User: What chemical problem does this site on a bacterial TfoX/Sxy family protein pose for a nanobody?

The target sequence: MDTAERYATVVKALRRSRGVTTDAKGGFGTGALKTNDRIFAMLASGDRFVVKLPRSRVDALVDAGEGERYDPRHDGRLMKEWLVVGSRDGARWLALAKEALQFVRG

The starting nanobody: EVQLLESGGGLVQPGGSLRLSCAASGRLSGALAIAWFRQAPGKERELVSEIFGDVDINYADSVKGRFTISRDNSKNTLYLQMNSLKPEDTAVYYCNAIDLLGGREYDYWGQGTLVTVSS

The two are predicted to dock like this:
């Protein structure tokens, strides 16, 4: 299963949750998962799956070798609450996206 | 394709205020990030403030408490309210957006607006 298909599976699963939307209309942010208009998971360049998590959770996952901090501008400014997931396992992606949804939802 | 156009720069005395605007040709609400950068003569361009993922607002330490980033999605406009201006704030200010299109990050930059803080 390629990265786009793996991400699509995550999107299909989470679109069933109340208040979860995507930017399905053309233009900016196509395919990002949102709750209350806030992005919590997305597929970024280089086939990277990115989720928003609390800083302590990002720190723990990075320390455990399970991901790295996201650099959206490729300029060395690492985001403290945005994790590039190291695993390429769809079940793991879905689990982390659910964590992210709960975090961003409040 | 997004085009960004800054306005509101000018000459202002120390302690003064300016409000910068950035008009976008596309929807700002769909951007991964929208931001203000600045570049002073002889220095590298630096992040001033950003709205990331429609959830995080960040400021450079040098402007915290003095500058406020905001946006009006109905007008597709990003703003930077600059108060208590100092000579060190003199720079060309650039509007920036990051779009995710087809799984790629695209950086879009305005042409810049000059802010000069001088007595």
């Amino acid at each position: 299963m390629d990265t786009a298909e793996r991400y699509a599976t995550v999107v299909k699963a989470l679109r069933r949750s109340r208040g979860v939307t995507t930017d399905a209309k053309g233009g900016f942010g196509t395919g990002a998962l949102k709750t209350n208009d806030r992005i919590f998971a997305m597929l970024a360049s280089g086939d990277r799956f990115v989720v928003k998590l609390p800083r302590s959770r990002v720190d723990a996952l990075v320390d455990a070798g399970e991901g790295e901090r996201y650099d959206p501008r490729h300029d060395g400014r690492l985001m403290k609450e945005w994790l590039v997931v190291g695993s390429r396992d769809g079940a793991r992606w879905l689990a982390l996206a659910k964590e992210a949804l709960q975090f961003v939802r409040g | 394709e997004v085009q960004l156009l800054e306005s509101g720069g000018g000459l202002v005395q120390p302690g003064g205020s300016l409000r910068l605007s950035c008009a976008a040709s596309g929807r700002l609400s769909g951007a991964l990030a929208i931001a203000w950068f600045r570049q002073a003569p002889g220095k590298e361009r630096e992040l001033v403030s950003e709205i990331f993922g429609d959830v995080d607002i960040n400021y450079a330490d040098s402007v915290k408490g003095r500058f406020t980033i905001s946006r009006d999605n109905s007008k597709n406009t990003l703003y930077l309210q600059m108060n208590s201006l100092k000579p060190e704030d003199t720079a060309v200010y650039y509007c920036n957006a990051i779009d995710l299109l087809g799984g790629r990050e695209y950086d879009y930059w305005g042409q810049g607006t000059l802010v000069t803080v001088s007595s």

Advisor: The site mixes greasy and aromatic side chains with lysines, arginines and a few acids, across strands and loops. A binder has to cover the nonpolar surface while accommodating the charges beside it. Every structure and binding verdict here comes from computation, and none is measured. Numbering runs sequentially along each chain. Each step replaces nanobody residues in the parent sequence, meaning the best design so far.

User: Should I prioritize F52->W in CDR2?

Advisor: No, predicted binding falls. F52 packs against target Y70, P72, M79 and W82. Tryptophan keeps only P72 and M79, and binder V55 loses target K52. The larger ring probably fits this nonpolar patch poorly.

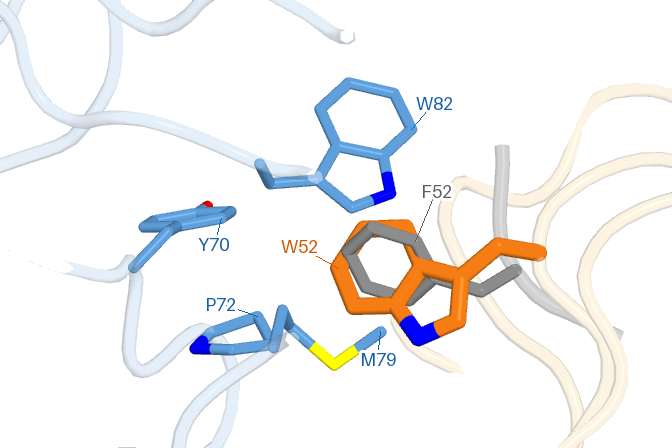
F52->W beside target Y70, P72, M79 and W82, with the old side chain gray, the new one orange and target residues blue. The close-ups each come from a single predicted structure, whose polar contacts are dashed; the description keeps to bonds found in a majority of the models.

User: Is the effect of L32->F in CDR1 positive, negative or null?

Advisor: Negative, as modelled. L32 rests on target M42 and Y70. Phenylalanine cannot be placed with confidence, so the contacts offer no firm explanation.

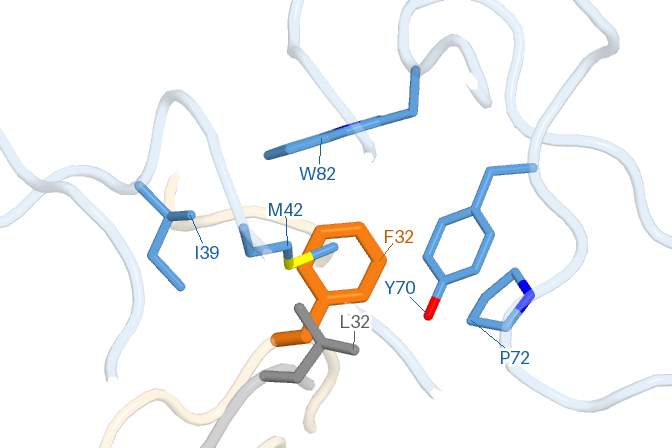
L32->F near target I39, M42, Y70, P72 and W82.

User: Should N58->Y in CDR2 together with D99->R in CDR3 be avoided?

Advisor: No, the pair boosts predicted binding and enters the parent sequence. N58 only grazes target M79, whereas tyrosine lies against target R77, and aromatic rings pair well with arginine. D99 touches target F28 and hydrogen-bonds to the G29 backbone, while R99 finds no lasting partner. Binder L32 and I98 lose target Y70 and P72, respectively. Neither replacement can be credited alone.

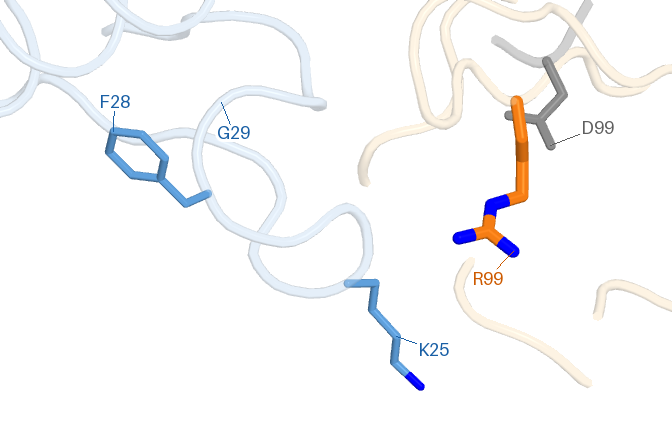
D99->R near target K25, F28 and G29.

User: Is binding worse or better with G102->Q in CDR3?

Advisor: Neither; the prediction is about the same, so glycine stays. It skims target T30, and glutamine makes no stable contact, which suggests the added side chain has little to do.

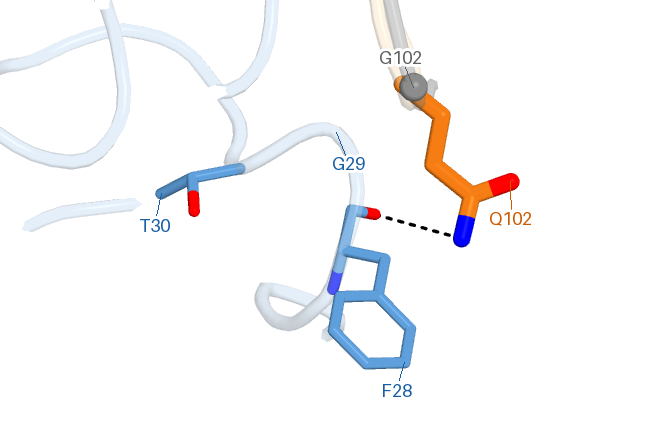
G102->Q near target F28, G29 and T30.

User: Does L32->F with V55->L in CDR2 give the target a stronger partner than the parent sequence?

Advisor: No, a weaker one is predicted. F32 now reaches target Y70, P72 and W82 as well as M42. But leucine gives up valine's packing on target R38 and K52, merely brushing R38, and binder G103 loses its backbone bond to target S45. Either replacement could be responsible, though F32 also fares worse alone.

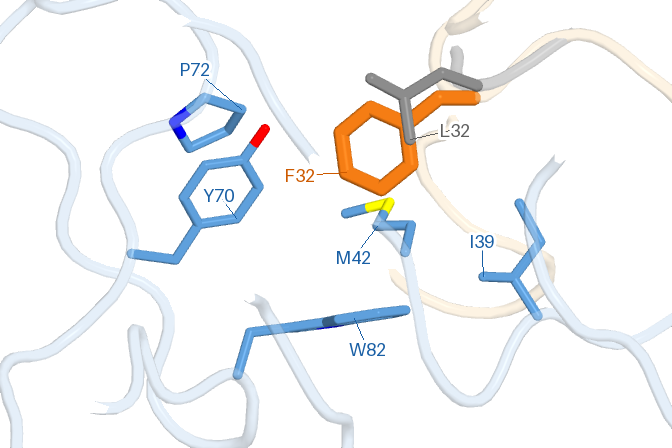
L32->F near target I39, M42, Y70, P72 and W82.

User: Is G53->N in CDR2 worth prioritizing?

Advisor: Yes, predicted binding rises, and it is carried forward. Glycine offers just a backbone hydrogen bond to target I39. Asparagine also bonds to that backbone and packs against target R38, I39 and W82. Filling this space apparently outweighs losing the salt bridge from binder D54 to target K34 and the hydrogen bond from binder D56 to target W82.

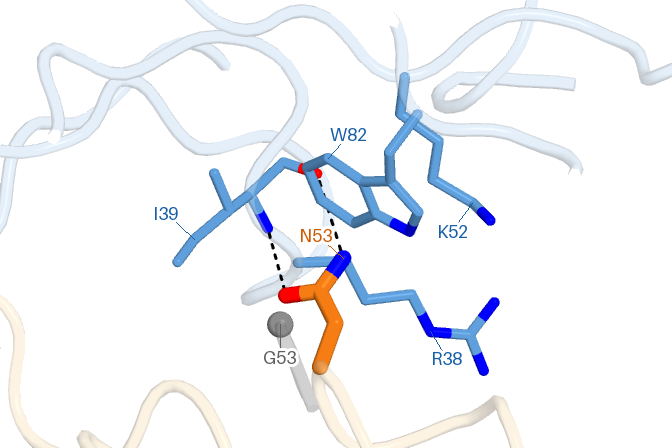
G53->N beside target R38, I39, K52 and W82.

User: What effect does G30->W in CDR1 have on affinity?

Advisor: Essentially null in the model, so it is not kept. Glycine hardly meets target D23 and K34, while tryptophan spreads over both, plus T21, T22 and A32. Losses elsewhere, including binder L47 on target R77, may cancel the gain.

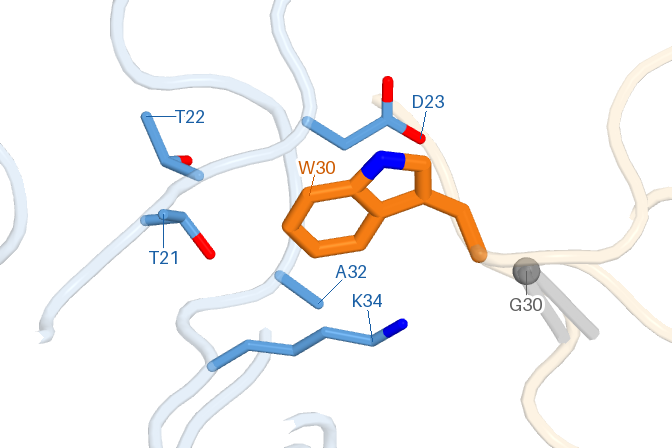
G30->W beside target T21, T22, D23, A32 and K34.

User: Should I avoid V55->G?

Advisor: Yes, predicted binding drops. Valine packs along target R38, which glycine scarcely reaches. Binder N53 loses target W82, and the salt bridge to target K52 passes from binder D56 to D54. Valine's compact branch may help hold this loop in position.

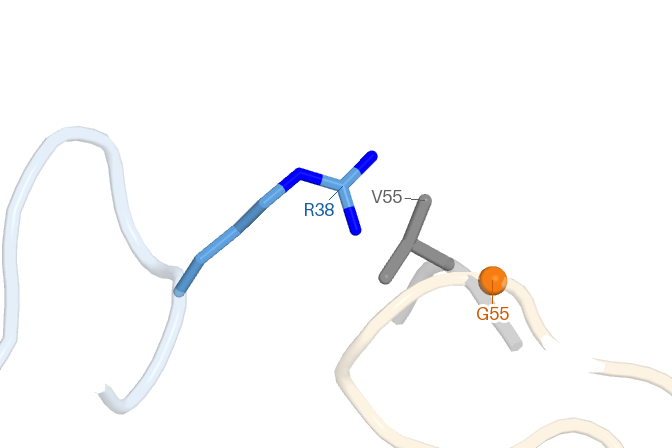
V55->G near target R38.

User: Is binding worse or better with N96->K in CDR3?

Advisor: Far worse, by prediction. Asparagine hydrogen-bonds to target R73, whereas lysine sets a positive charge beside it. Repulsion is the likely cause, and binder I98 also loses its hold on that arginine.

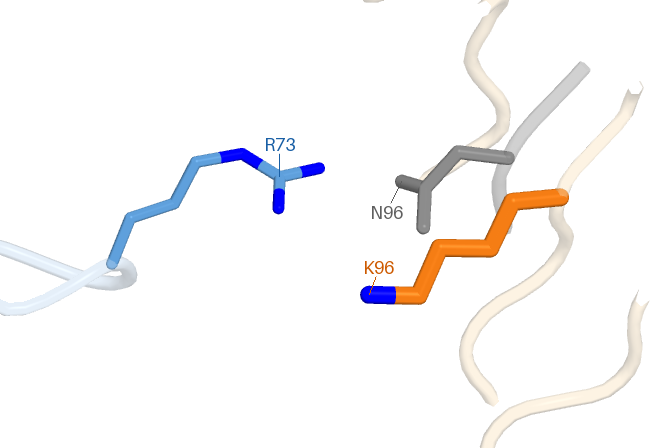
N96->K beside target R73.

User: Does G103->Q in CDR3 make a stronger partner?

Advisor: No, the model gives a weaker one. Glutamine touches target L43 but forfeits glycine's backbone hydrogen bond to target S45. The loop may need glycine's freedom to bend here.

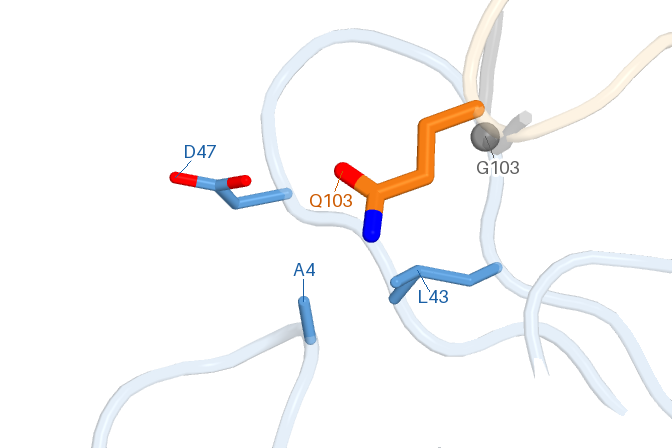
G103->Q near target A4, L43 and D47.

User: Should I prioritize V55->G combined with I98->L in CDR3?

Advisor: There is no particular reason to; predicted binding is about level, and the parent sequence stands. Position 55 again lets go of target R38, as does binder N53 this time. Leucine keeps isoleucine's contact with target R73 and adds P72. Since V55->G alone fares worse, leucine seems to compensate, perhaps through that extra packing.

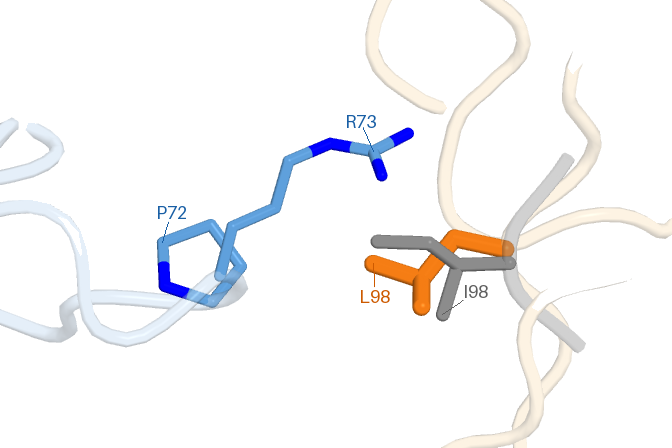
I98->L beside target P72 and R73.

User: Is the effect of N96->D with E105->F, both in CDR3, positive, negative or null?

Advisor: Negative, according to the prediction. Aspartate turns the hydrogen bond with target R73 into a salt bridge. Phenylalanine, however, trades glutamate's hydrogen bonds to target S45 and Y70 and its salt bridge to R48 for packing on A44. Binder I98 and G103 also lose target R73 and S45, respectively. The cost cannot be assigned to either replacement.

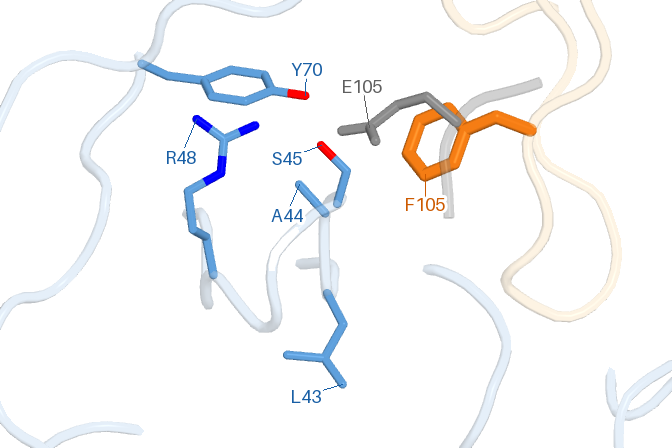
E105->F near target L43, A44, S45, R48 and Y70.

User: Should N53->D be avoided?

Advisor: Not necessarily; it is predicted to be neutral, and asparagine stays. Aspartate keeps the packing on target R38, I39 and W82 and the bond to the I39 backbone. Shape seems to matter more than charge here.

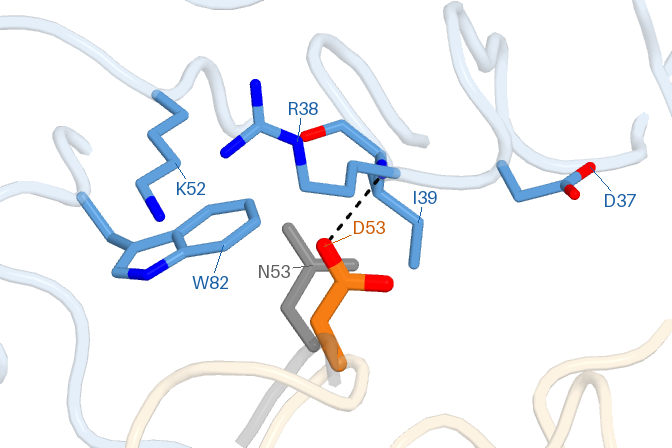
N53->D beside target D37, R38, I39, K52 and W82.

User: Is binding worse or better with L101->Q in CDR3?

Advisor: Neither, as computed, so leucine remains. Neither side chain engages the target consistently, which probably explains why polarity makes little difference.

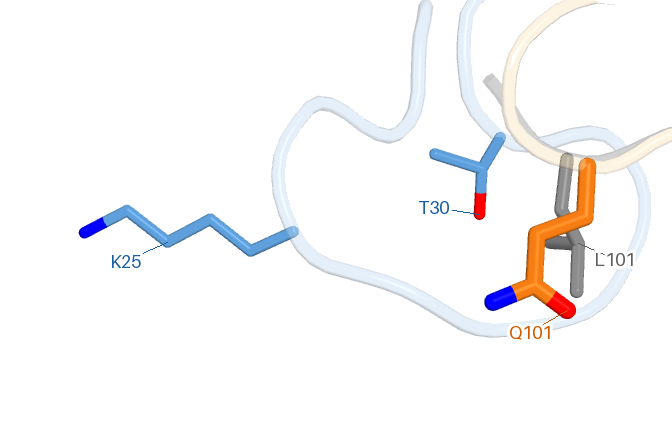
L101->Q near target K25 and T30.

User: Would F52->Y give the target a stronger partner?

Advisor: No, a weaker one is expected. Tyrosine keeps phenylalanine's contacts with target Y70, P72, M79 and W82, so these do not explain the drop. Taken with the tryptophan result, it suggests a snug site that disfavors extra bulk or polarity.

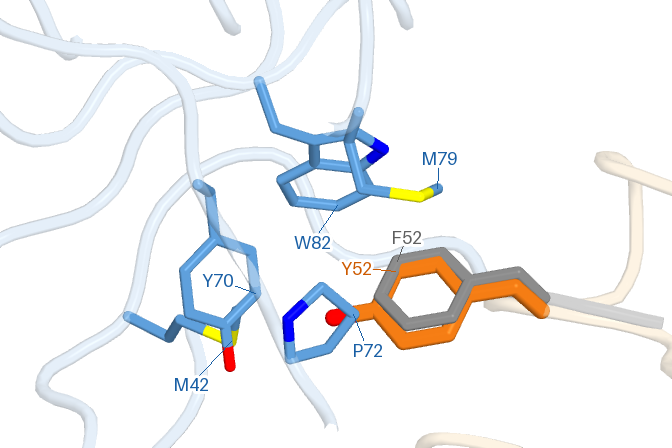
F52->Y among target M42, Y70, P72, M79 and W82.

User: Does Y58->W deserve priority?

Advisor: Not particularly; predicted binding holds about steady, and tyrosine is retained. Both rings lie against target R77, so either aromatic face appears sufficient.

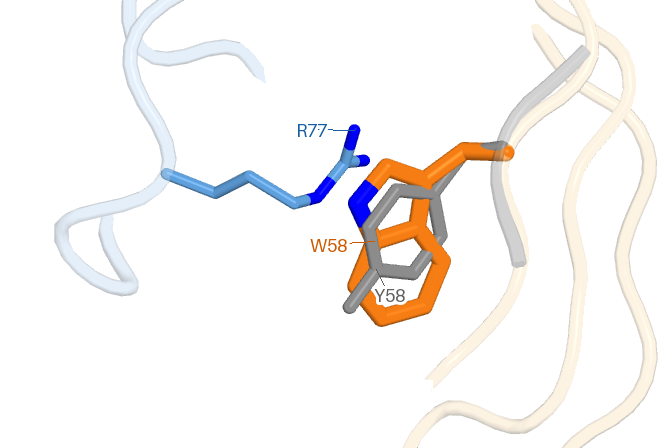
Y58->W beside target R77.

User: What is the effect of E105->R on affinity?

Advisor: Positive in the model, and it joins the parent sequence. Arginine abandons glutamate's contacts with target S45, R48 and Y70 and hydrogen-bonds to the target P72 backbone, despite lying near the positive R73. Binder G103 loses target S45, but CDR1 gains: R27 forms a salt bridge with target D37, the G30 backbone bonds to target K34, and L32 packs on target I39. The benefit may come from this wider resettling.

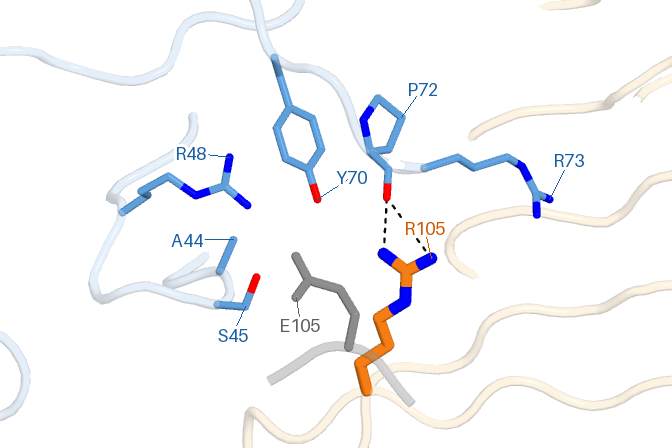
E105->R near target A44, S45, R48, Y70, P72 and R73.

User: Which design comes out best overall?

Advisor: The one carrying G53->N, N58->Y, D99->R and E105->R. Its predicted binding is far better than the starting nanobody's, and its interface is modelled with confidence.

Its sequence: EVQLLESGGGLVQPGGSLRLSCAASGRLSGALAIAWFRQAPGKERELVSEIFNDVDIYYADSVKGRFTISRDNSKNTLYLQMNSLKPEDTAVYYCNAIRLLGGRRYDYWGQGTLVTVSS

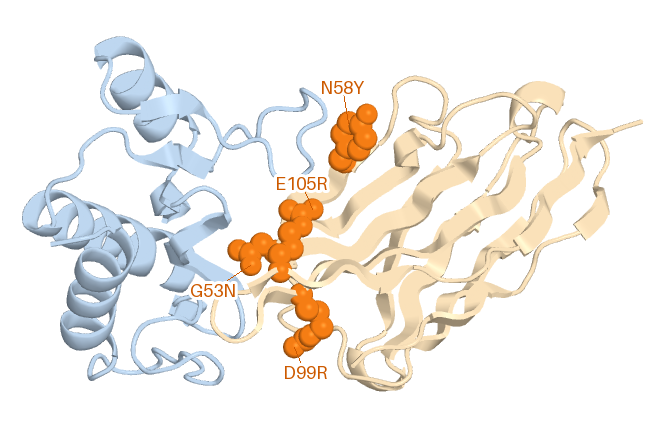
The final complex, with the target pale blue, the binder pale orange and side chains that differ from the start as orange spheres.

User: What does this target want from a binder?

Advisor: The predictions favor a plain phenyl ring at binder position 52 against target Y70, P72, M79 and W82, with leucine at 32 covering target I39 and M42. They favor asparagine or aspartate at 53 to fill the space by target R38, I39 and W82, and valine at 55 along R38.

Target R73 and R77 gather much of the rest. Binder E50 forms salt bridges with both. Binder N96 hydrogen-bonds to R73 while F37 and I98 pack on it, and binder L47 and an aromatic ring at 58 cover R77. Arginine is preferred over glutamate at binder 105, where it reaches the target P72 backbone, and glycine over glutamine at 103.

The predictions argue most strongly against lysine at binder 96, and also against tryptophan or tyrosine at 52, phenylalanine at 32, and glycine at 55 on its own. The replacements tried at 30, 101 and 102 make little difference, and extra contacts alone do not guarantee better predicted binding.